Client: The target is a DUF982 domain-containing protein from Rhizobium: MFQTAWRKPVVVRLPKNIRIIRTAAEATDCLTVDWPIRHGNAYEAALRACIDCFEGYTTANETRIAFVAACREANALISA

The starting antibody Fv is: VH: EVQLVQSGAEVKKPGSSVKVSCKASGGTSGILTVSWVRQAPGQGLEWMGGIIPILDLTNYAQKFQGRVTITADESTSTAYMELSSLRSEDTAVYYCARKTYGLEKSVSWGQGTLVTVSS VL: NFMLTQPHSVSESPGKTVTISCTRSSGNIGKHSLYWYQQRPGSAPTTVIYRFNERASGVPDRFSGSIDSSSNSASLTISGLKTEDEADYYCQSGEGTLSDQVFGGGTKLTVL

Modelled complex:
Amino acid sequence: MFQTAWRKPVVVRLPKNIRIIRTAAEATDCLTVDWPIRHGNAYEAALRACIDCFEGYTTANETRIAFVAACREANALISA
Amino acid sequence: EVQLVQSGAEVKKPGSSVKVSCKASGGTSGILTVSWVRQAPGQGLEWMGGIIPILDLTNYAQKFQGRVTITADESTSTAYMELSSLRSEDTAVYYCARKTYGLEKSVSWGQGTLVTVSS
Amino acid sequence: NFMLTQPHSVSESPGKTVTISCTRSSGNIGKHSLYWYQQRPGSAPTTVIYRFNERASGVPDRFSGSIDSSSNSASLTISGLKTEDEADYYCQSGEGTLSDQVFGGGTKLTVL
């Protein structure tokens, strides 16, 4: 699940580049390395979802949903 | 490669407190969690609690609730565990364990800190 | 609220295969993340297995993890047993990522 590719990638505008995110593992990297706004309810929920996905407590799709919400909160979503 | 270095051994009297540090060296990315685990002489491993520093989110084992405080200082890459109201049965080696979630995954353990509680 | 039960000790000869069990008292073992740790005498634990069956970096492929839903147990299997494998082995699981975590009682492996 953590490394499972999502059926549809999420395209994200970051301060220095555009990233195409296909897995919870990639989403975790995106949220921790170059994330533009490191606070907010959706941001925290996405971090928790990534951890839970790694440990098997949530699904790849539920993690994708949480990541998209964090992208919207940060005004960073290009395509979902 | 991440190495965890813990503060040195301590000898404490009953009723006092101890604060053990756990400093990470070496870079890492991803979400970090830090757990504290103790081992009394001749006994197994016992989970005390943990922290997710980026979320400032802690949880403590019910047995230690009210006596343990776990904190983290991200600027120094250091986590702390403080145990208060020490008793002789708290004599143990205290370990930190750091888990990383991201493109690469790891679990590293500190070398352990012996805390001896004696009258 | 649950327990993880391990045998107190196991022994086997070099070159043979040993299996260490870890049985969960309640809840489905396959629904909760489970890790395996090795602790040599006088040393800190090291991680052997992530999440049932993923080997940690640098762990030989003769170490493997599995689960059996019918007995609600996990197993650590060490094939081609070597004298350096002599150690205590612990399983760990919980009911969520930042939930209370539980260790098994530990298993002393003796290689004779």

Consultant: All structures and binding outcomes here are predictions, with no affinity measurements behind them.

Client: Numbering each chain sequentially, the first candidate has VL K31S and G96R. How does it fare?

Consultant: Both original residues only graze target Y57. The pair brings a predicted gain and becomes the working design. VL S31 stays peripheral, while R96 lies against target Y57 and forms a salt bridge with target D52. VL T97 also reaches target E55. Arginine's reach and positive charge plausibly help, though the edits aren't separated.

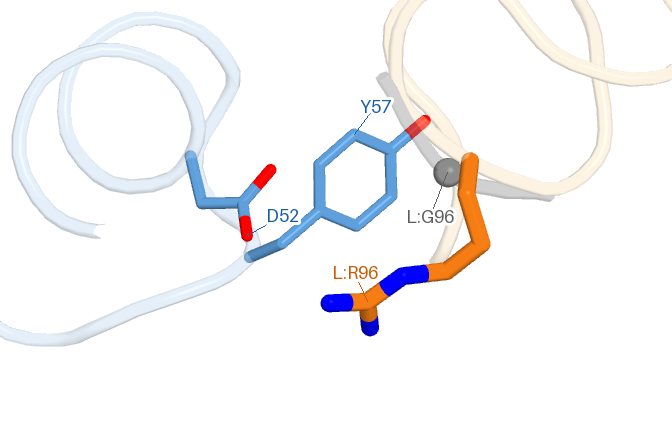
VL G96R beside target D52 and Y57, with the old side chain gray, the new one orange and target residues blue. Throughout, dashed lines are the polar contacts of just the one model drawn; a bond that most other predictions lack is treated as absent in the text.

Client: What about VH G30T with I54V?

Consultant: The G30 backbone hydrogen-bonds to target T32, and I54 rests on target L47. This ranks worse. Valine still meets L47, but the bond to T32 shifts to VH S29. Threonine may restrict a loop shape that glycine permits, or the shorter valine may bury less surface.

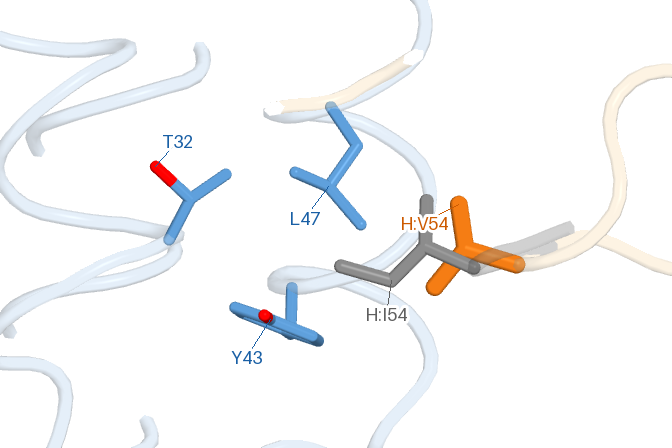
VH I54V near target T32, Y43 and L47.

Client: And VH T33A with VL T97N?

Consultant: VH T33 has no lasting target contact; VL T97 touches target I51 and E55 and hydrogen-bonds to D52. The candidate ranks better, so both edits join the working design. Alanine makes no stable contact and asparagine merely brushes target R48, which explains little. The benefit may be indirect: VH L55 now meets R48, while VL G94 and R96 gain hydrogen bonds to target Y57.

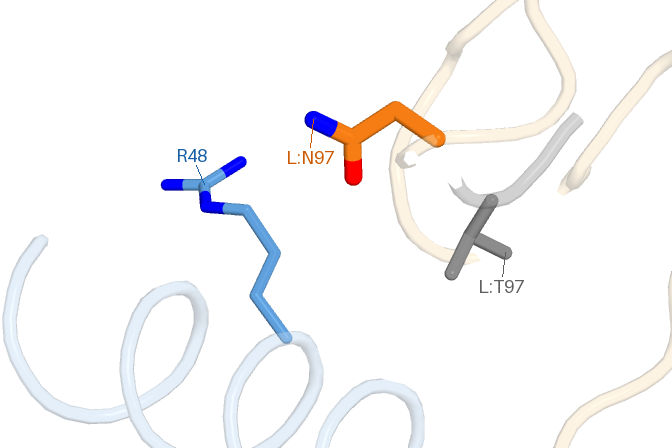
VL T97N near target R48, with the old binder overlaid on the new pose.

Client: What happens with VH G30Y and VL G94N?

Consultant: These glycines bond through their backbones to target T32 and Y57, respectively. The result is a predicted loss. Tyrosine hydrogen-bonds to target R38, and asparagine adds a bond to target E55 while keeping Y57. However, VH I31 leaves target T28, L47 and I51. The new polar contacts probably cannot repay that lost hydrophobic packing.

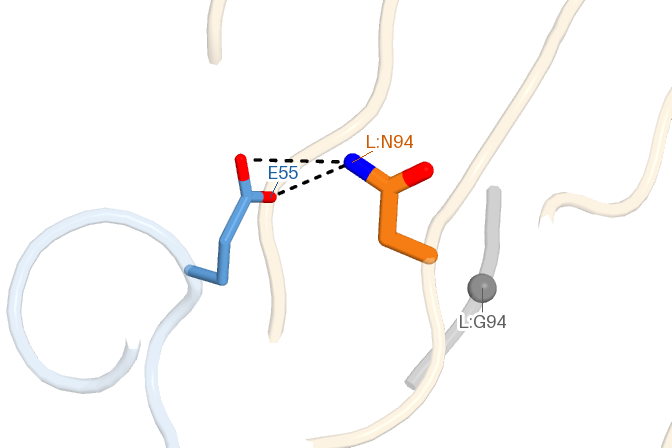
VL G94N near target E55, with the old binder overlaid on the new pose.

Client: How about VH G102L with VL S33Q?

Consultant: VH G102 skims target F2, A25 and T28. VL S33 hydrogen-bonds to target E55 and, through its backbone, Y57. This ranks far worse. Leucine settles against target A25 and T28, but neighboring VH L103 loses A25 and E26. Glutamine bonds to the E55 backbone and gives up Y57, and VH Y101 loses its E55 bond. The added bulk seems to disturb established contacts.

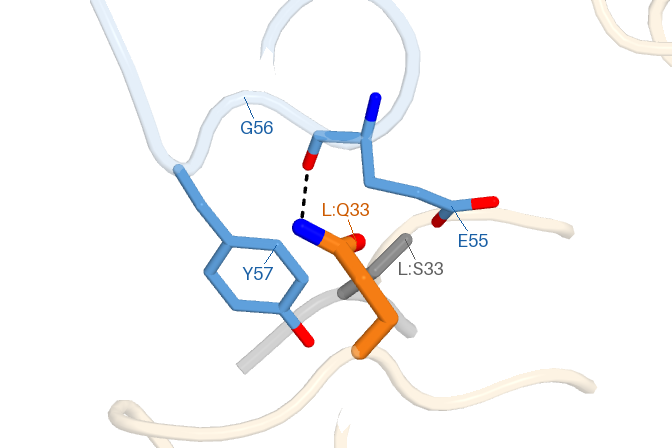
VL S33Q beside target E55, G56 and Y57.

Client: And VH G102V paired with VL Y35H?

Consultant: The glycine has those same light contacts, while VL Y35 hydrogen-bonds to target E55. The predicted loss is large. Valine only grazes target F2 and F54, histidine scarcely reaches E55, and VH L103 trades target D29 for a backbone bond to Q3. Both replacements of VH G102 accompany large losses, suggesting little room there, although neither comes alone.

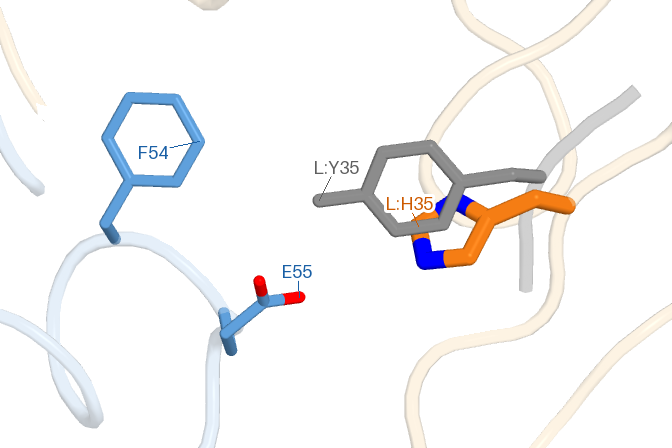
VL Y35H near target F54 and E55.

Client: What do VH S29K and I54N do?

Consultant: S29 sits at the fringe of target D29, T32 and V33, and I54 covers target L47. Together the edits rank worse. Lysine finds no steady partner, and asparagine largely lets go of L47. A polar amide is probably a poor match for that leucine.

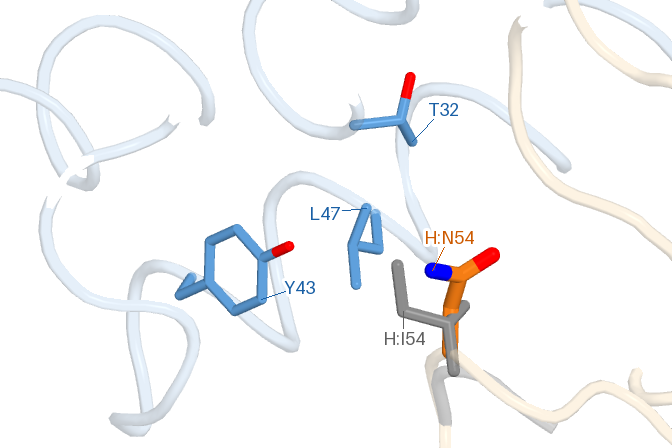
VH I54N near target T32, Y43 and L47.

Client: Suppose VL G94S comes with the reversion R96G?

Consultant: Both existing residues hydrogen-bond to target Y57, and R96 pairs with target D52. A predicted loss follows. Both replacements retain only faint contact with Y57. VL N97 picks up a hydrogen bond to D52, apparently too little to replace the salt bridge and the hold on Y57.

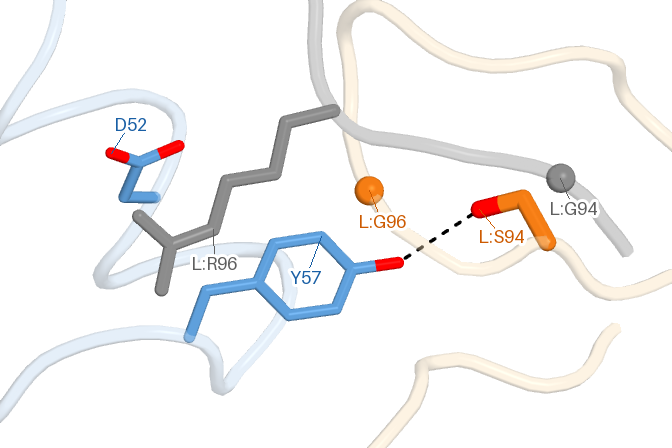
VL R96G and G94S beside target D52 and Y57.

Client: What about VL Y35N and R51W?

Consultant: Y35 bonds to target E55; R51 lies along target F54 and E55 and bonds to the F54 backbone. The ranking is essentially unchanged, and the working design stays. Asparagine loses touch with the target, and tryptophan only brushes F54. The contacts don't explain this tolerance, but it suggests neither original side chain is essential.

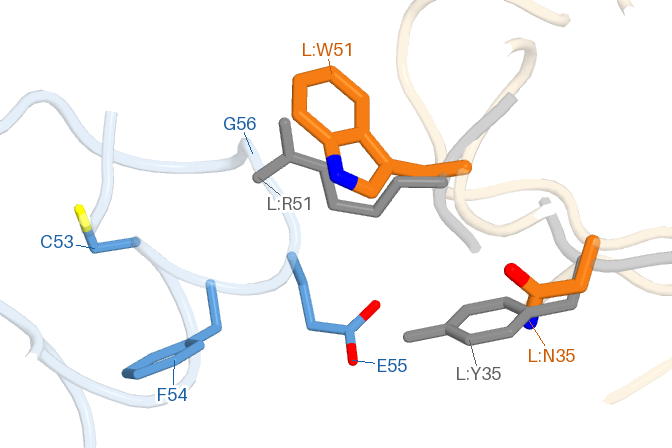
VL R51W and Y35N near target C53, F54, E55 and G56.

Client: How does VH K105F do with VL G94A?

Consultant: VH K105 leans on target F54, and VL G94 has its backbone bond to target Y57. Here there is a predicted gain, and both edits enter the working design. Phenylalanine keeps the F54 contact, plausibly with a better aromatic match. Alanine preserves the backbone bond and may steady the loop. VL S33 also settles against Y57, though VL R96 loses its bond there. Either edit could be responsible.

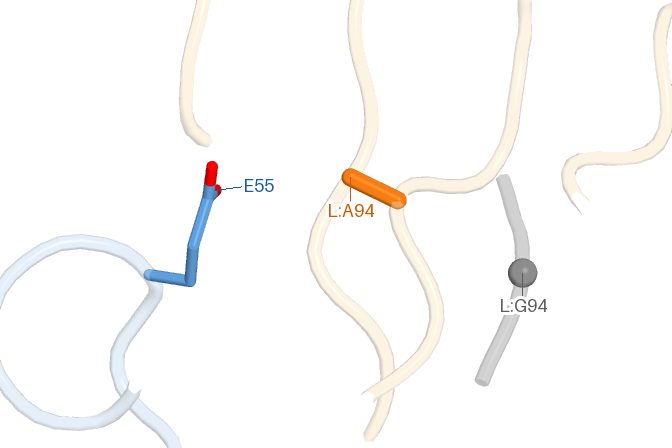
VL G94A near target E55, with the old binder overlaid on the new pose.

Client: And VL S33Y with R96Y?

Consultant: S33 bonds to target E55 and Y57, while R96 supplies the salt bridge to target D52. This candidate ranks worse. VL Y33 spreads over target F54, E55 and G56, and Y96 still meets Y57, but the serine's bonds and the salt bridge disappear. Extra aromatic surface seems a poor substitute, even with new hydrogen bonds from VL N97.

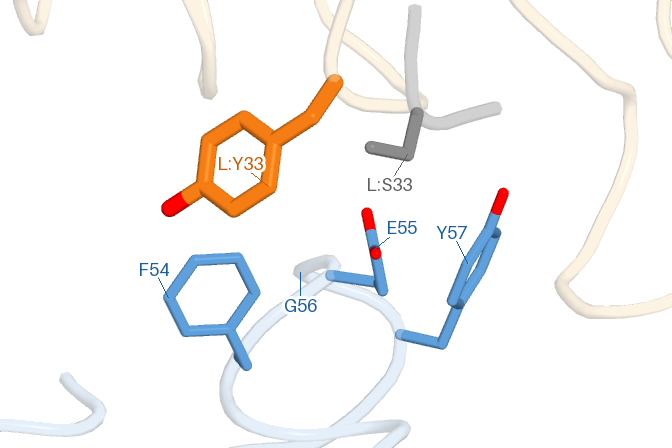
VL S33Y beside target F54, E55, G56 and Y57.

Client: What comes of VH I54T and VL S31M?

Consultant: VH I54 contacts target L47, and VL S31 hardly reaches target Y57. The candidate ranks about level and isn't carried forward. Methionine stays just as marginal, and threonine loosens the L47 contact. Close packing there may therefore be dispensable, which cautions against blaming VH position 54 alone for the earlier losses.

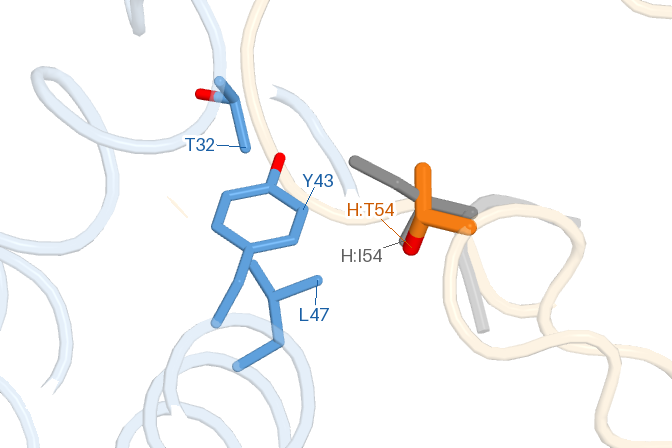
VH I54T near target T32, Y43 and L47.

Client: What about VH F105I with VL R51L?

Consultant: Both current residues lie against target F54, with the arginine also bonding to its backbone. No clear gain or loss is predicted, so the working design stands. Isoleucine keeps the F54 contact, while leucine meets target F2 instead. Hydrophobic bulk may be enough at VH 105, without a ring.

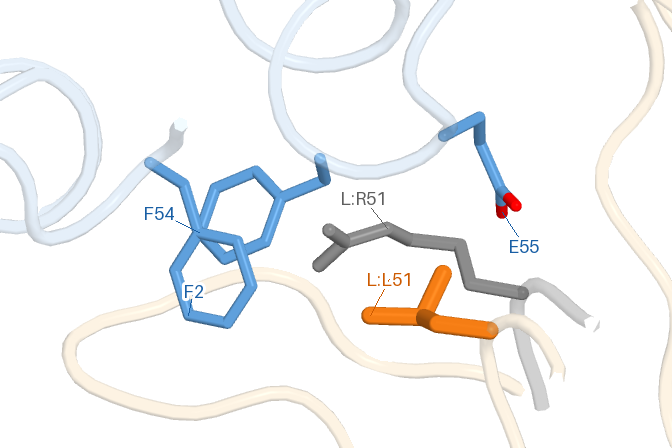
VL R51L near target F2, F54 and E55.

Client: And VH F105P with VL R96G?

Consultant: VH F105 sits against target F54, and VL R96 engages target D52 and Y57. The pair gives a predicted loss. Proline still reaches F54, but the salt bridge goes and VL S33 releases Y57. This fits the other losses on removing the arginine, though proline may also distort its own loop.

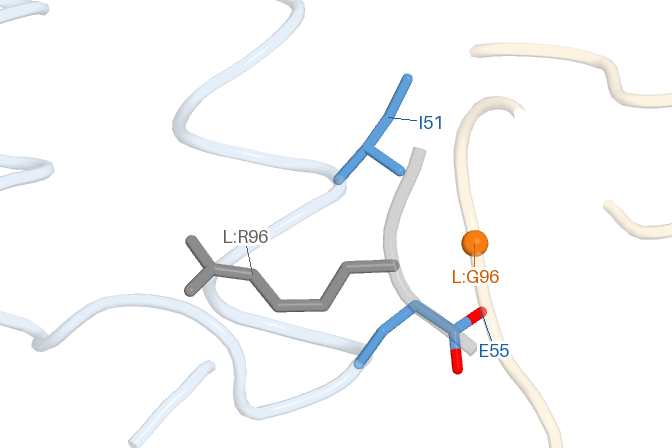
VL R96G with target I51 and E55, the old binder overlaid on the new pose.

Client: How do VH I31M and VL S33Y fare?

Consultant: VH I31 nestles among target T28, L47 and I51; VL S33 bonds to target E55 and Y57. They rank far worse. Methionine keeps the same partners, but VH G30 loses its bond to target T32, and tyrosine again forfeits the serine's bonds. Disruption on both chains may explain the size of the loss.

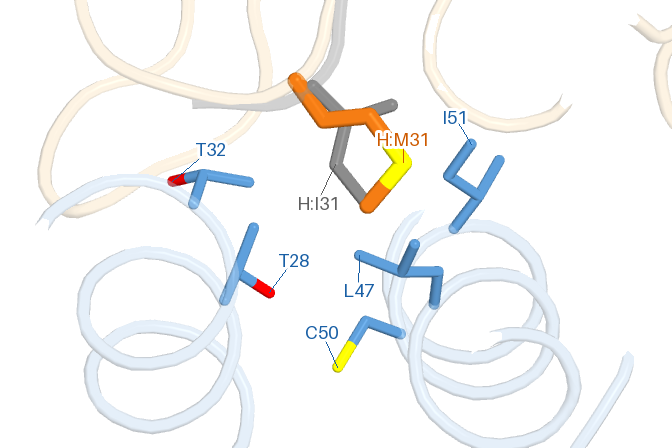
VH I31M among target T28, T32, L47, C50 and I51.

Client: Which design is best overall?

Consultant: The working design carrying VH T33A and K105F with VL K31S, G94A, G96R and T97N. It ranks far better than the start, and its interface is confidently predicted: VH: EVQLVQSGAEVKKPGSSVKVSCKASGGTSGILAVSWVRQAPGQGLEWMGGIIPILDLTNYAQKFQGRVTITADESTSTAYMELSSLRSEDTAVYYCARKTYGLEFSVSWGQGTLVTVSS VL: NFMLTQPHSVSESPGKTVTISCTRSSGNIGSHSLYWYQQRPGSAPTTVIYRFNERASGVPDRFSGSIDSSSNSASLTISGLKTEDEADYYCQSAERNLSDQVFGGGTKLTVL

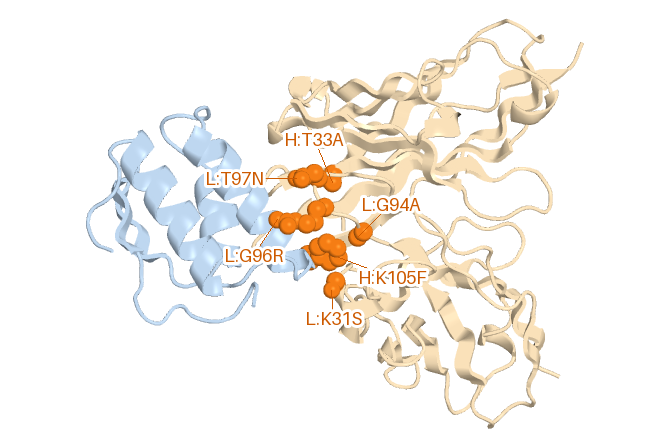
The final complex, with the target pale blue, the binder pale orange and side chains that differ from the start as orange spheres.

Client: So what does this target want from a binder?

Consultant: The predictions favor hydrophobic cover over the helix bearing target L47, I51 and F54, supplied by VH I31, I52, L55 and Y101, with phenylalanine or perhaps isoleucine at VH 105. Beside it, they favor positive partners for the acids: VL R96 for target D52 and VH K99 for target E55. A small hydrogen-bonding serine at VL 33 engages E55 and Y57, and alanine at VL 94 preserves a backbone bond to Y57.

VL 31, 35 and 51 appear more forgiving. Since the edits come in pairs, the cautions are inferences: avoid replacing the glycines at VH 30 and 102, enlarging VL S33, removing VL R96, or gaining polar contacts at the expense of the packing around VH I31.